The starting design is a 121-residue nanobody modelled against a bacterial DNA ligase, possibly a single domain of it. Its CDR2 region rests on a target helix, while CDR3 runs alongside a target strand.

Target sequence: MFTGLPPIVINAEEIDSPFAGKTVVLTGSLSQMSRDDAKARLVELGAKVAGSVSKKTDLVIAGEAAGSKLAKAQELGIEVIDEAEMLRLLGS

Starting nanobody: QVQLQESGGGLVQPGGSLRLSCAASGRIPSDYIVSWFRQAPGKEREFVAVASTITGSTFYADSVQGRFTVSRDDAKNTVYLQMNSLKPEDTAVYYCAINMPSPSGRLIRYWGQGTQVTVSA

Computed backbone of the complex, before any changes:
């Protein structure tokens, strides 16, 4: 029963996100995008962006001049990536 | 399955307000991520806002921070973008998108058709 009605365009795609279900903390300064833009992209891809590092943190993204959050991540053995690696994962 | 339709666009003077709606035609799950994007003629589509029911997080592009607010009415399967203090630079087609978890563990993203917002004296 679709005769005579304008078509409704349905655009659906599956997204393979390396961040889905992960708790992520950003620290330090980013050079290629603002921290808010990075947080927005991470949330869009299914991440939880947290303000502090804890045992529940899955990933820390460290920009320039990263401070105590980076040190805590290293102390807790949490995976750390830099901005370049973040951008590679966001662009895939 | 899910169909999204934006509404609420139109012509408005600088400093004015509009509220965009993004209505879903089917039941959406309680866990989803809604994003708003815009595209002006001759420009790349740009991020405007994102809100996640999964994490409770909401973020805005720097250019709209403090002027735009995302909200939702889950009983109506509708999300909103309240746009205040509109500027000519906000002129664009606005799109909503909803990302949902799937059984495969990937996200499924649905796009709306867009609604035109024109801010002109």
């Amino acid at each position: 029963m679709f005769t005579g009605l304008p078509p409704i365009v349905i655009n659906a795609e599956e997204i393979d996100s390396p961040f889905a279900g992960k708790t992520v903390v950003l620290t330090g300064s980013l050079s290629q995008m603002s921290r808010d833009d990075a947080k927005a992209r991470l949330v869009e891809l299914g991440a939880k962006v947290a303000g502090s590092v804890s045992k529940k943190t899955d990933l820390v993204i460290a920009g320039e001049a990263a401070g105590s959050k980076l040190a805590k991540a290293q102390e807790l053995g949490i995976e750390v990536i830099d901005e370049a690696e973040m951008l590679r994962l966001l662009g895939s | 399955q899910v169909q999204l339709q934006e509404s609420g666009g139109g012509l408005v003077q600088p400093g004015g307000s509009l509220r965009l709606s993004c209505a879903a035609s089917g039941r959406i799950p309680s866990d989803y991520i809604v994003s708003w994007f815009r595209q002006a003629p001759g420009k790349e589509r740009e991020f405007v806002a994102v809100a996640s029911t999964i994490t409770g997080s909401t973020f805005y592009a720097d250019s709209v921070q403090g002027r735009f607010t995302v909200s939702r009415d889950d009983a109506k399967n509708t999300v909103y973008l309240q746009m205040n203090s509109l500027k000519p630079e906000d002129t664009a087609v606005y799109y909503c998108a909803i990302n949902m978890p799937s059984p495969s563990g990937r996200l499924i993203r649905y796009w709306g058709q867009g609604t035109q917002v024109t801010v002109s004296a």

Residues are numbered sequentially along each chain, not by an antibody scheme. The binder's Leu107, Arg109 and Trp111 form backbone hydrogen bonds with the target's Ile15, Glu13 and Asn11, respectively. The binder's Phe47, Val50 and Phe59 cover the helix around target Ala40 and Val43. All structures and effects described here are computed, from predicted complexes assessed at their interface, and none is measured.

## Variant 1: R109K

Gain, loss or no change from R109K?

Prediction: No real change. Lysine at this CDR3 position keeps the backbone hydrogen bond to target Glu13, the contact with Ile15 and the salt bridge to Glu44, giving up only the packing against Glu44. One long, positive side chain seems able to stand in for another. The starting design is kept.

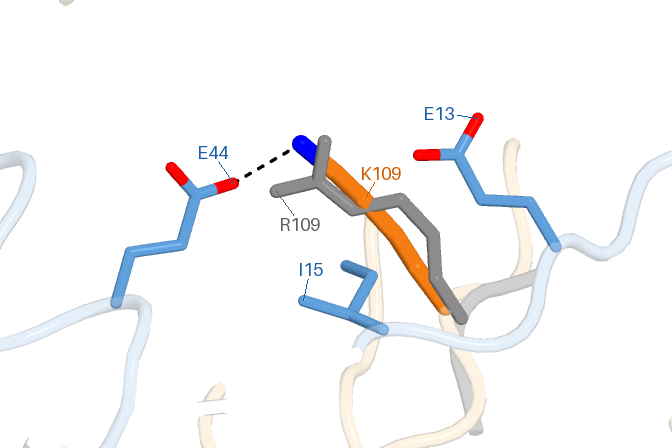
R109K, with the old side chain in gray, the new one in orange, and target Glu13, Ile15 and Glu44 in blue. Each close-up shows one of several predicted models, with close polar atoms joined by dashes; the discussion ignores those that don't recur across predictions.

## Variant 2: S57G, N99G, L107F, R109K

If S57G, N99G, L107F and R109K go into the binder, is the complex more or less stable?

Prediction: Far less stable. Beforehand, Ser57 in CDR2 touches target Val43. In CDR3, Asn99 hydrogen-bonds to the backbone of target Glu44, and Leu107 lies against target Leu45. The variant cannot be placed reliably, so its contacts are unknown. Since R109K is tolerated alone, suspicion falls on the other mutations or the combination.

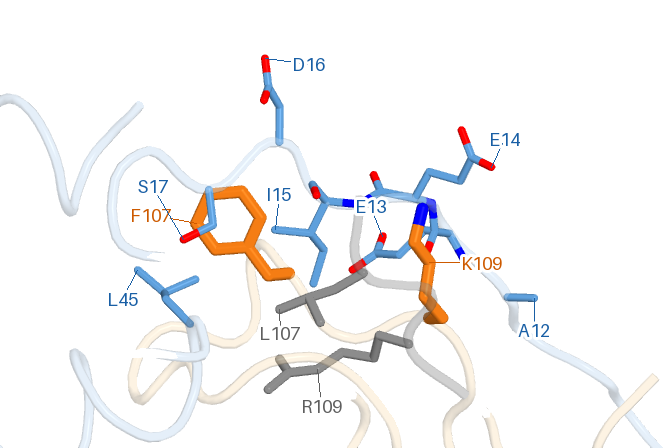
L107F and R109K laid onto the earlier design's pose, beside target Glu13, Ile15 and Leu45.

## Variant 3: S52T, S57N, R109Y, Y110R

What is the expected affinity change with S52T, S57N, R109Y and Y110R?

Prediction: A large decrease. The original CDR2 serines lie by target Val43, while binder Arg109 pairs with target Glu44 and binder Tyr110 covers target Ala12. No dependable arrangement emerges for the variant. Losing the charge at 109 is a plausible cause, but it is not isolated here.

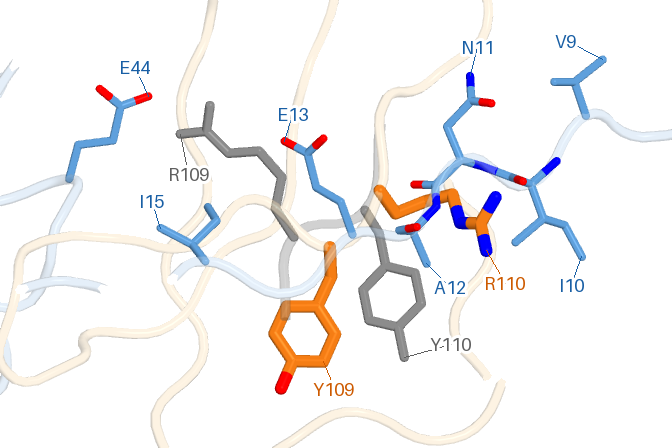
R109Y and Y110R laid onto the earlier design's pose, near target Ala12, Glu13, Ile15 and Glu44.

## Variant 4: L107Y

Gain, loss or no change from L107Y?

Prediction: Gain. Tyrosine keeps leucine's backbone bond to target Ile15 and its contact with Leu45, and also packs against the target's Ile15, Ser17 and Gly46. Nearby, the backbone of binder Gly105 bonds to target Ser17, and binder Arg106 adds contact with target Ile15 and a salt bridge to Asp16. Binder Arg109 stops packing against target Glu44.

The larger ring probably fills more of the space between strand and helix and settles the loop. This becomes the best design so far.

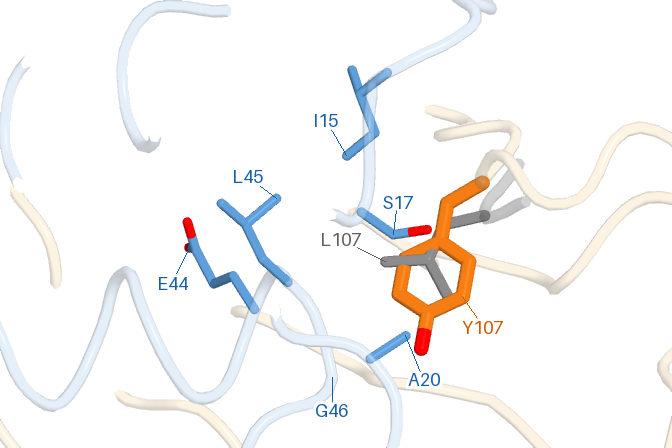
L107Y among target Ile15, Ser17, Leu45 and Gly46.

## Variant 5: T55L, S104Y, R106Y, Y107T

Do T55L, S104Y, R106Y and Y107T make the complex more or less stable?

Prediction: Much less stable. In CDR3, Tyr106 lacks arginine's salt bridges to target Glu14 and Asp16, and Tyr104 finds no lasting partner. Binder Thr107 trades target Ser17, Leu45 and Gly46 for Ala20 and Gly21. The binder shifts, and its residue 55 leaves target Lys48 for Ala50 and a backbone bond with Gly51. The new contacts apparently fail to repay the lost ones.

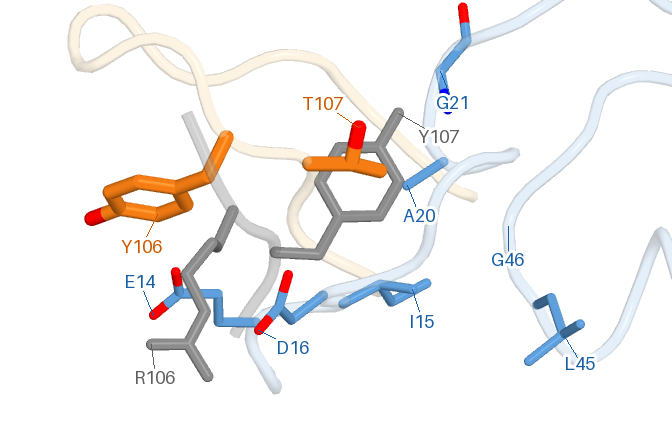
Y107T and R106Y with target Glu14, Ile15, Asp16, Ala20 and Gly21.

## Variant 6: N99S

What is the expected affinity change for the N99S variant?

Prediction: A large decrease. Binder Asn99 hydrogen-bonds to the backbone of target Glu44, and with serine the nanobody has no well-defined placement. The shorter side chain may fall short of a bond that this particular design relies on.

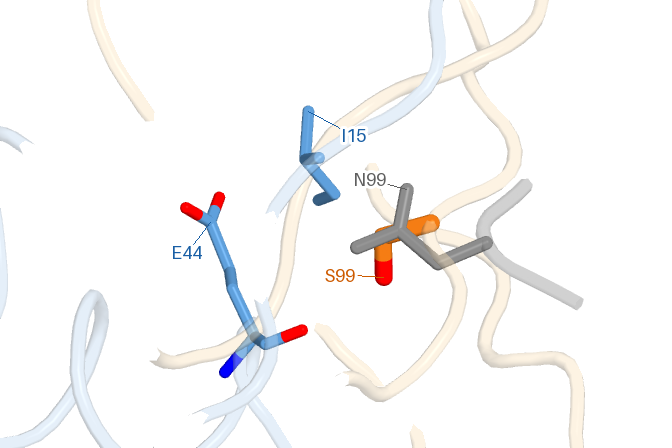
N99S laid onto the earlier design's pose, with target Ile15 and Glu44.

## Variant 7: S57L, F59Q, R106K, Y107V

Gain, loss or no change from S57L, F59Q, R106K and Y107V?

Prediction: A large loss. In the best design so far, Ser57 and Phe59 both meet target Val43, Arg106 pairs with target Glu14 and Asp16, and Tyr107 spans target Ile15 and Leu45. The variant's position is too uncertain to read new contacts. Disturbing CDR2 and CDR3 together may be too much, though no single mutation can be blamed.

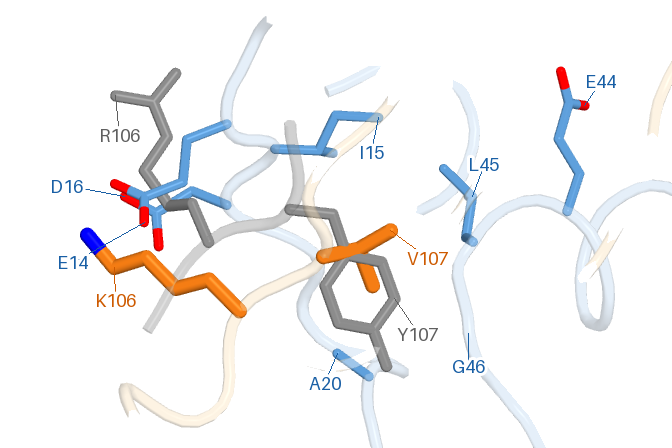
Y107V and R106K near target Glu14, Ile15, Asp16 and Leu45.

## Variant 8: S104Y

If S104Y goes into the binder, is the complex more or less stable?

Prediction: Less stable. Ser104 in CDR3 only grazes target Glu14, and tyrosine makes no consistent contact. Binder Gly105 loses its bond to target Ser17, and binder Arg106 and Tyr107 stop packing against target Ile15. The bulky ring probably acts indirectly, by unsettling the loop.

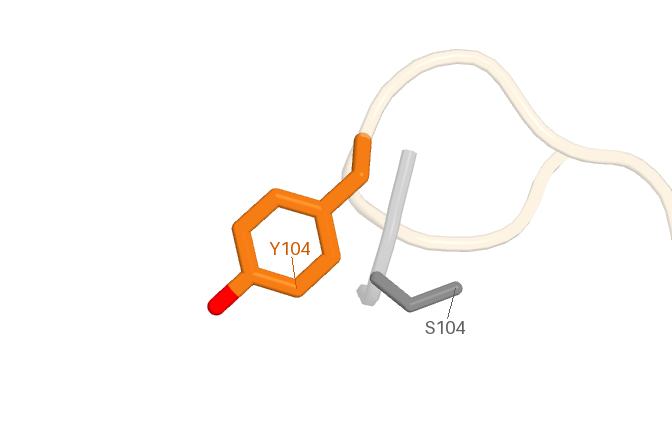
S104Y with the old binder laid onto the new pose, and no target residue close enough to draw.

## Variant 9: P29D, V34M, N99S, Y107L

What affinity change is expected from P29D, V34M, N99S and Y107L?

Prediction: A decrease. Neither CDR1 position, 29 or 34, holds a contact with the target before or after. Binder Ser99 lacks the bond to target Glu44. Binder Leu107 keeps its backbone bond and meets target Ala20 and Leu45, but loses tyrosine's packing with Ile15, Ser17 and Gly46. A looser CDR3 may outweigh a new contact between binder Phe37 and target Glu44.

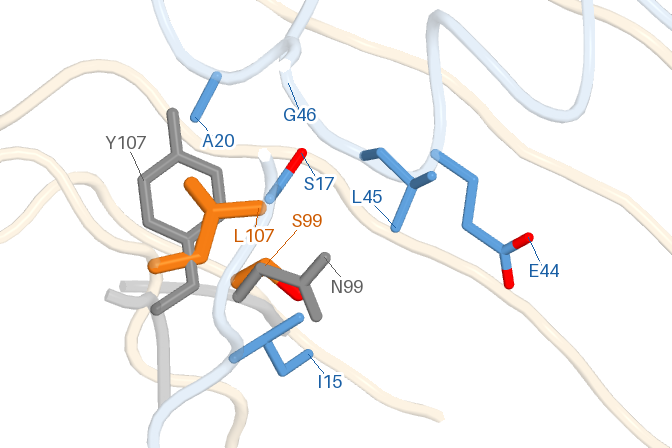
Y107L and N99S with target Ile15, Ala20, Glu44 and Leu45.

## Variant 10: Y107K

Gain, loss or no change from Y107K?

Prediction: A large loss. Binder Tyr107 lies against target Ile15 and Leu45, whereas the lysine variant finds no convincing fit. A charged tip is probably costly on this largely nonpolar patch.

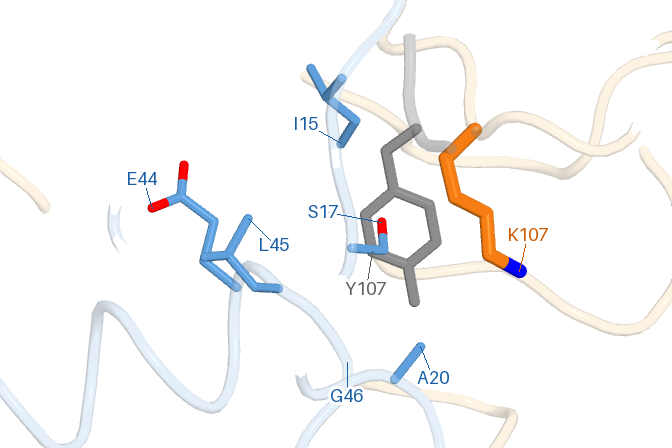
Y107K beside target Ile15, Ser17, Leu45 and Gly46.

## Variant 11: R109H

With R109H in the binder, is the complex more or less stable?

Prediction: Far less stable. Binder Arg109 pairs its backbone with target Glu13 and its charge with Glu44. With histidine, no reliable complex emerges. Being shorter and mostly neutral, histidine likely cannot engage target Glu44 as arginine and lysine do.

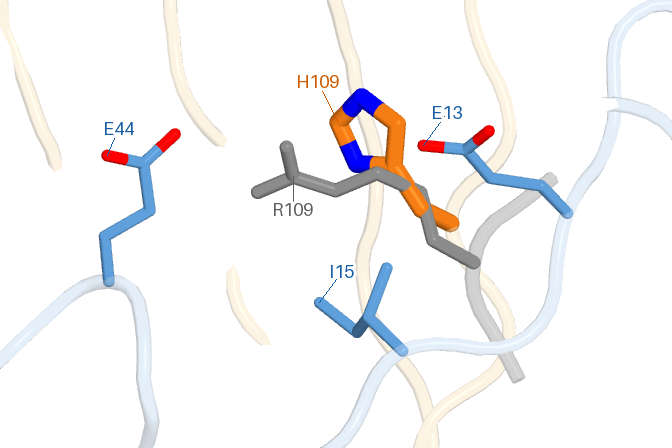
R109H with target Glu13, Ile15 and Glu44.

## Variant 12: S57L

What is the expected affinity change for the S57L variant?

Prediction: A large decrease. Binder Ser57 sits against target Val43, but leucine merely brushes Lys48 and Val49. Binder Ile33 also loses target Val43, and binder Gly105 and Tyr107 lose target Ser17. Leucine may be too bulky for this spot, with effects that spread to CDR3.

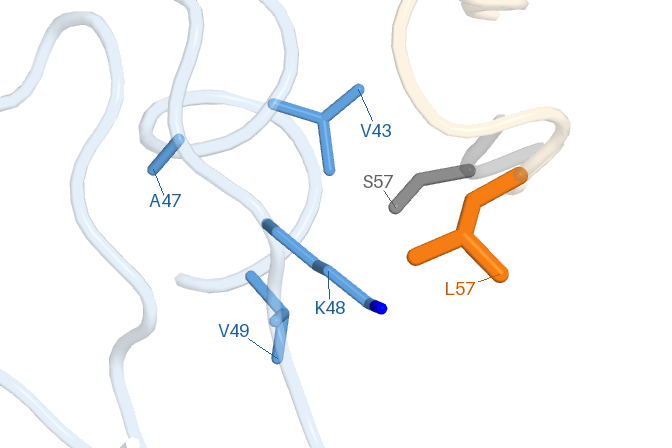
S57L near target Val43, Ala47, Lys48 and Val49.

## Variant 13: S52Q, N99S, P101M, Y107L

Gain, loss or no change from S52Q, N99S, P101M and Y107L?

Prediction: A large gain. Where binder Ser52 hardly reaches target Val43, glutamine packs against Val43 and Lys48 and hydrogen-bonds to the backbone of Ala47. In CDR3, Met101 reaches target Ala20, where proline has no regular partner. Binder Leu107 retains target Ile15, Leu45 and Gly46 but not Ser17, and Ser99 gives up the bond to target Glu44.

The binder shifts, bringing its Ile54 onto target Lys48 and its Ile108 onto target Glu14, while its Ser57 leaves target Val43. N99S and Y107L also occur in the losing variant 9, so S52Q and P101M are the likelier contributors, though neither is tested alone. All four mutations are carried forward in the best design so far.

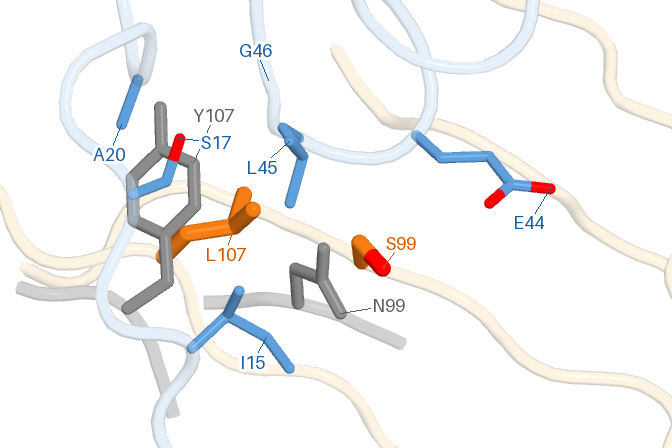
Y107L and N99S with target Ile15, Glu44, Leu45 and Gly46.

## Variant 14: V34M

If V34M goes into the binder, is the complex more or less stable?

Prediction: Much less stable. Neither side chain at this CDR1 position engages the target, so direct contacts do not explain the result. Binder Val50 loses target Ala40, and binder Gln52 loses target Lys48, which gains a salt bridge with binder Asp31. Methionine may disturb the nanobody's own packing beneath its loops.

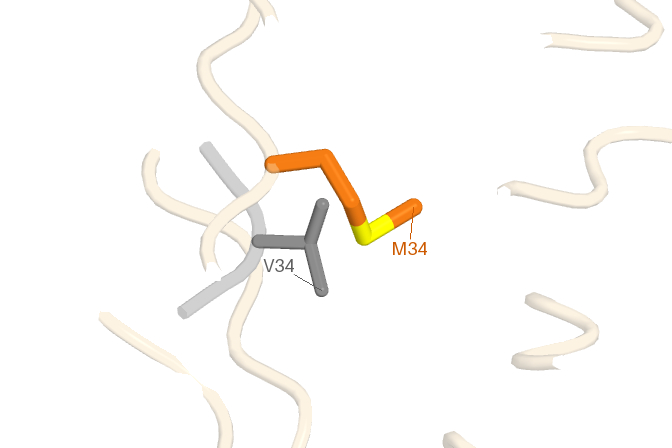
V34M, with no target residue near enough to draw.

## Variant 15: R109N

What is the expected affinity change for the R109N variant?

Prediction: A large decrease. Binder Arg109 now packs against target Ile15 and hydrogen-bonds to the backbone of Glu44, while still pairing with Glu13. The asparagine variant cannot be positioned with confidence. Like histidine, asparagine probably lacks the reach and charge to link strand and helix.

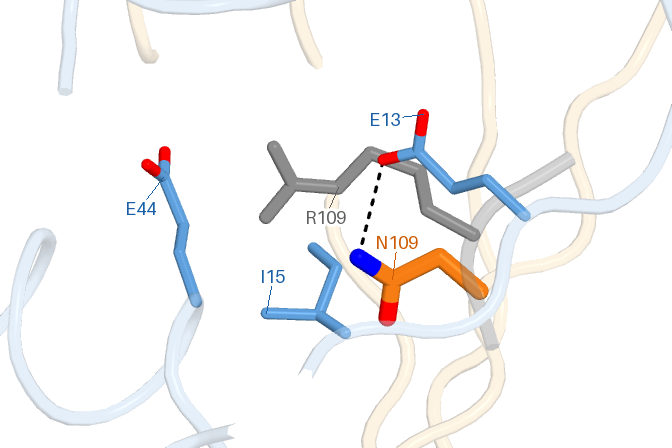
R109N with target Glu13, Ile15 and Glu44.

## Variant 16: Y110F

Gain, loss or no change from Y110F?

Prediction: No change to speak of. Either ring at this CDR3 position rests on target Ala12, suggesting that the hydroxyl adds little. The binder keeps Tyr110.

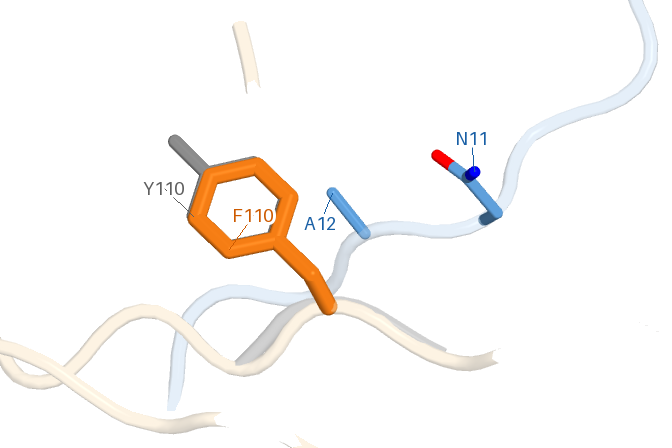
Y110F beside target Asn11 and Ala12.

## What the target wants

The best design overall is variant 13, predicted to be far better than the start, with an interface modelled at moderate confidence. It differs by S52Q, N99S and P101M, since position 107 returns to leucine.

Final nanobody: QVQLQESGGGLVQPGGSLRLSCAASGRIPSDYIVSWFRQAPGKEREFVAVAQTITGSTFYADSVQGRFTVSRDDAKNTVYLQMNSLKPEDTAVYYCAISMMSPSGRLIRYWGQGTQVTVSA

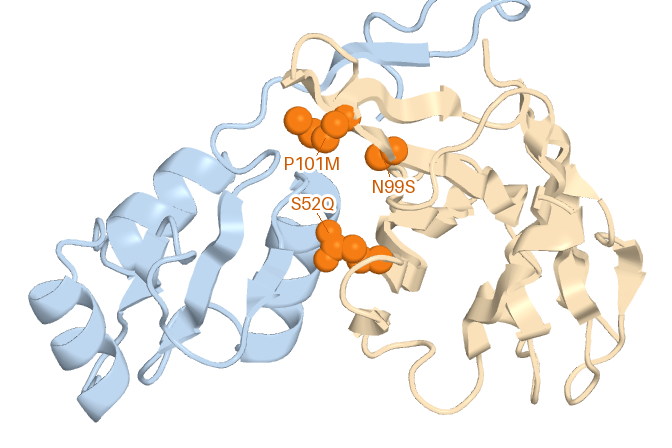
The final complex, with the target pale blue, the binder pale orange and the side chains that differ from the start as orange spheres.

The predictions favor a binder that pairs its backbone at 107, 109 and 111 with target Ile15, Glu13 and Asn11 while covering the neighboring helix. Binder position 107 suits leucine or tyrosine, 109 a long, positive side chain that reaches target Glu44, and 110 either tyrosine or phenylalanine. The nonpolar binder residues Phe47, Val50 and Phe59 cover the helix, and Arg106 complements target Glu14. The best combination adds a long polar side chain at binder position 52, reaching the backbone of target Ala47, and a nonpolar one at 101, reaching target Ala20.

The predictions disfavor lysine at binder position 107, shorter neutral residues at 109, and added bulk at 34, 57 or 104, even where the residue makes little contact. They also disfavor removing binder Asn99 on its own, since serine there succeeds only alongside other mutations that bring new contacts.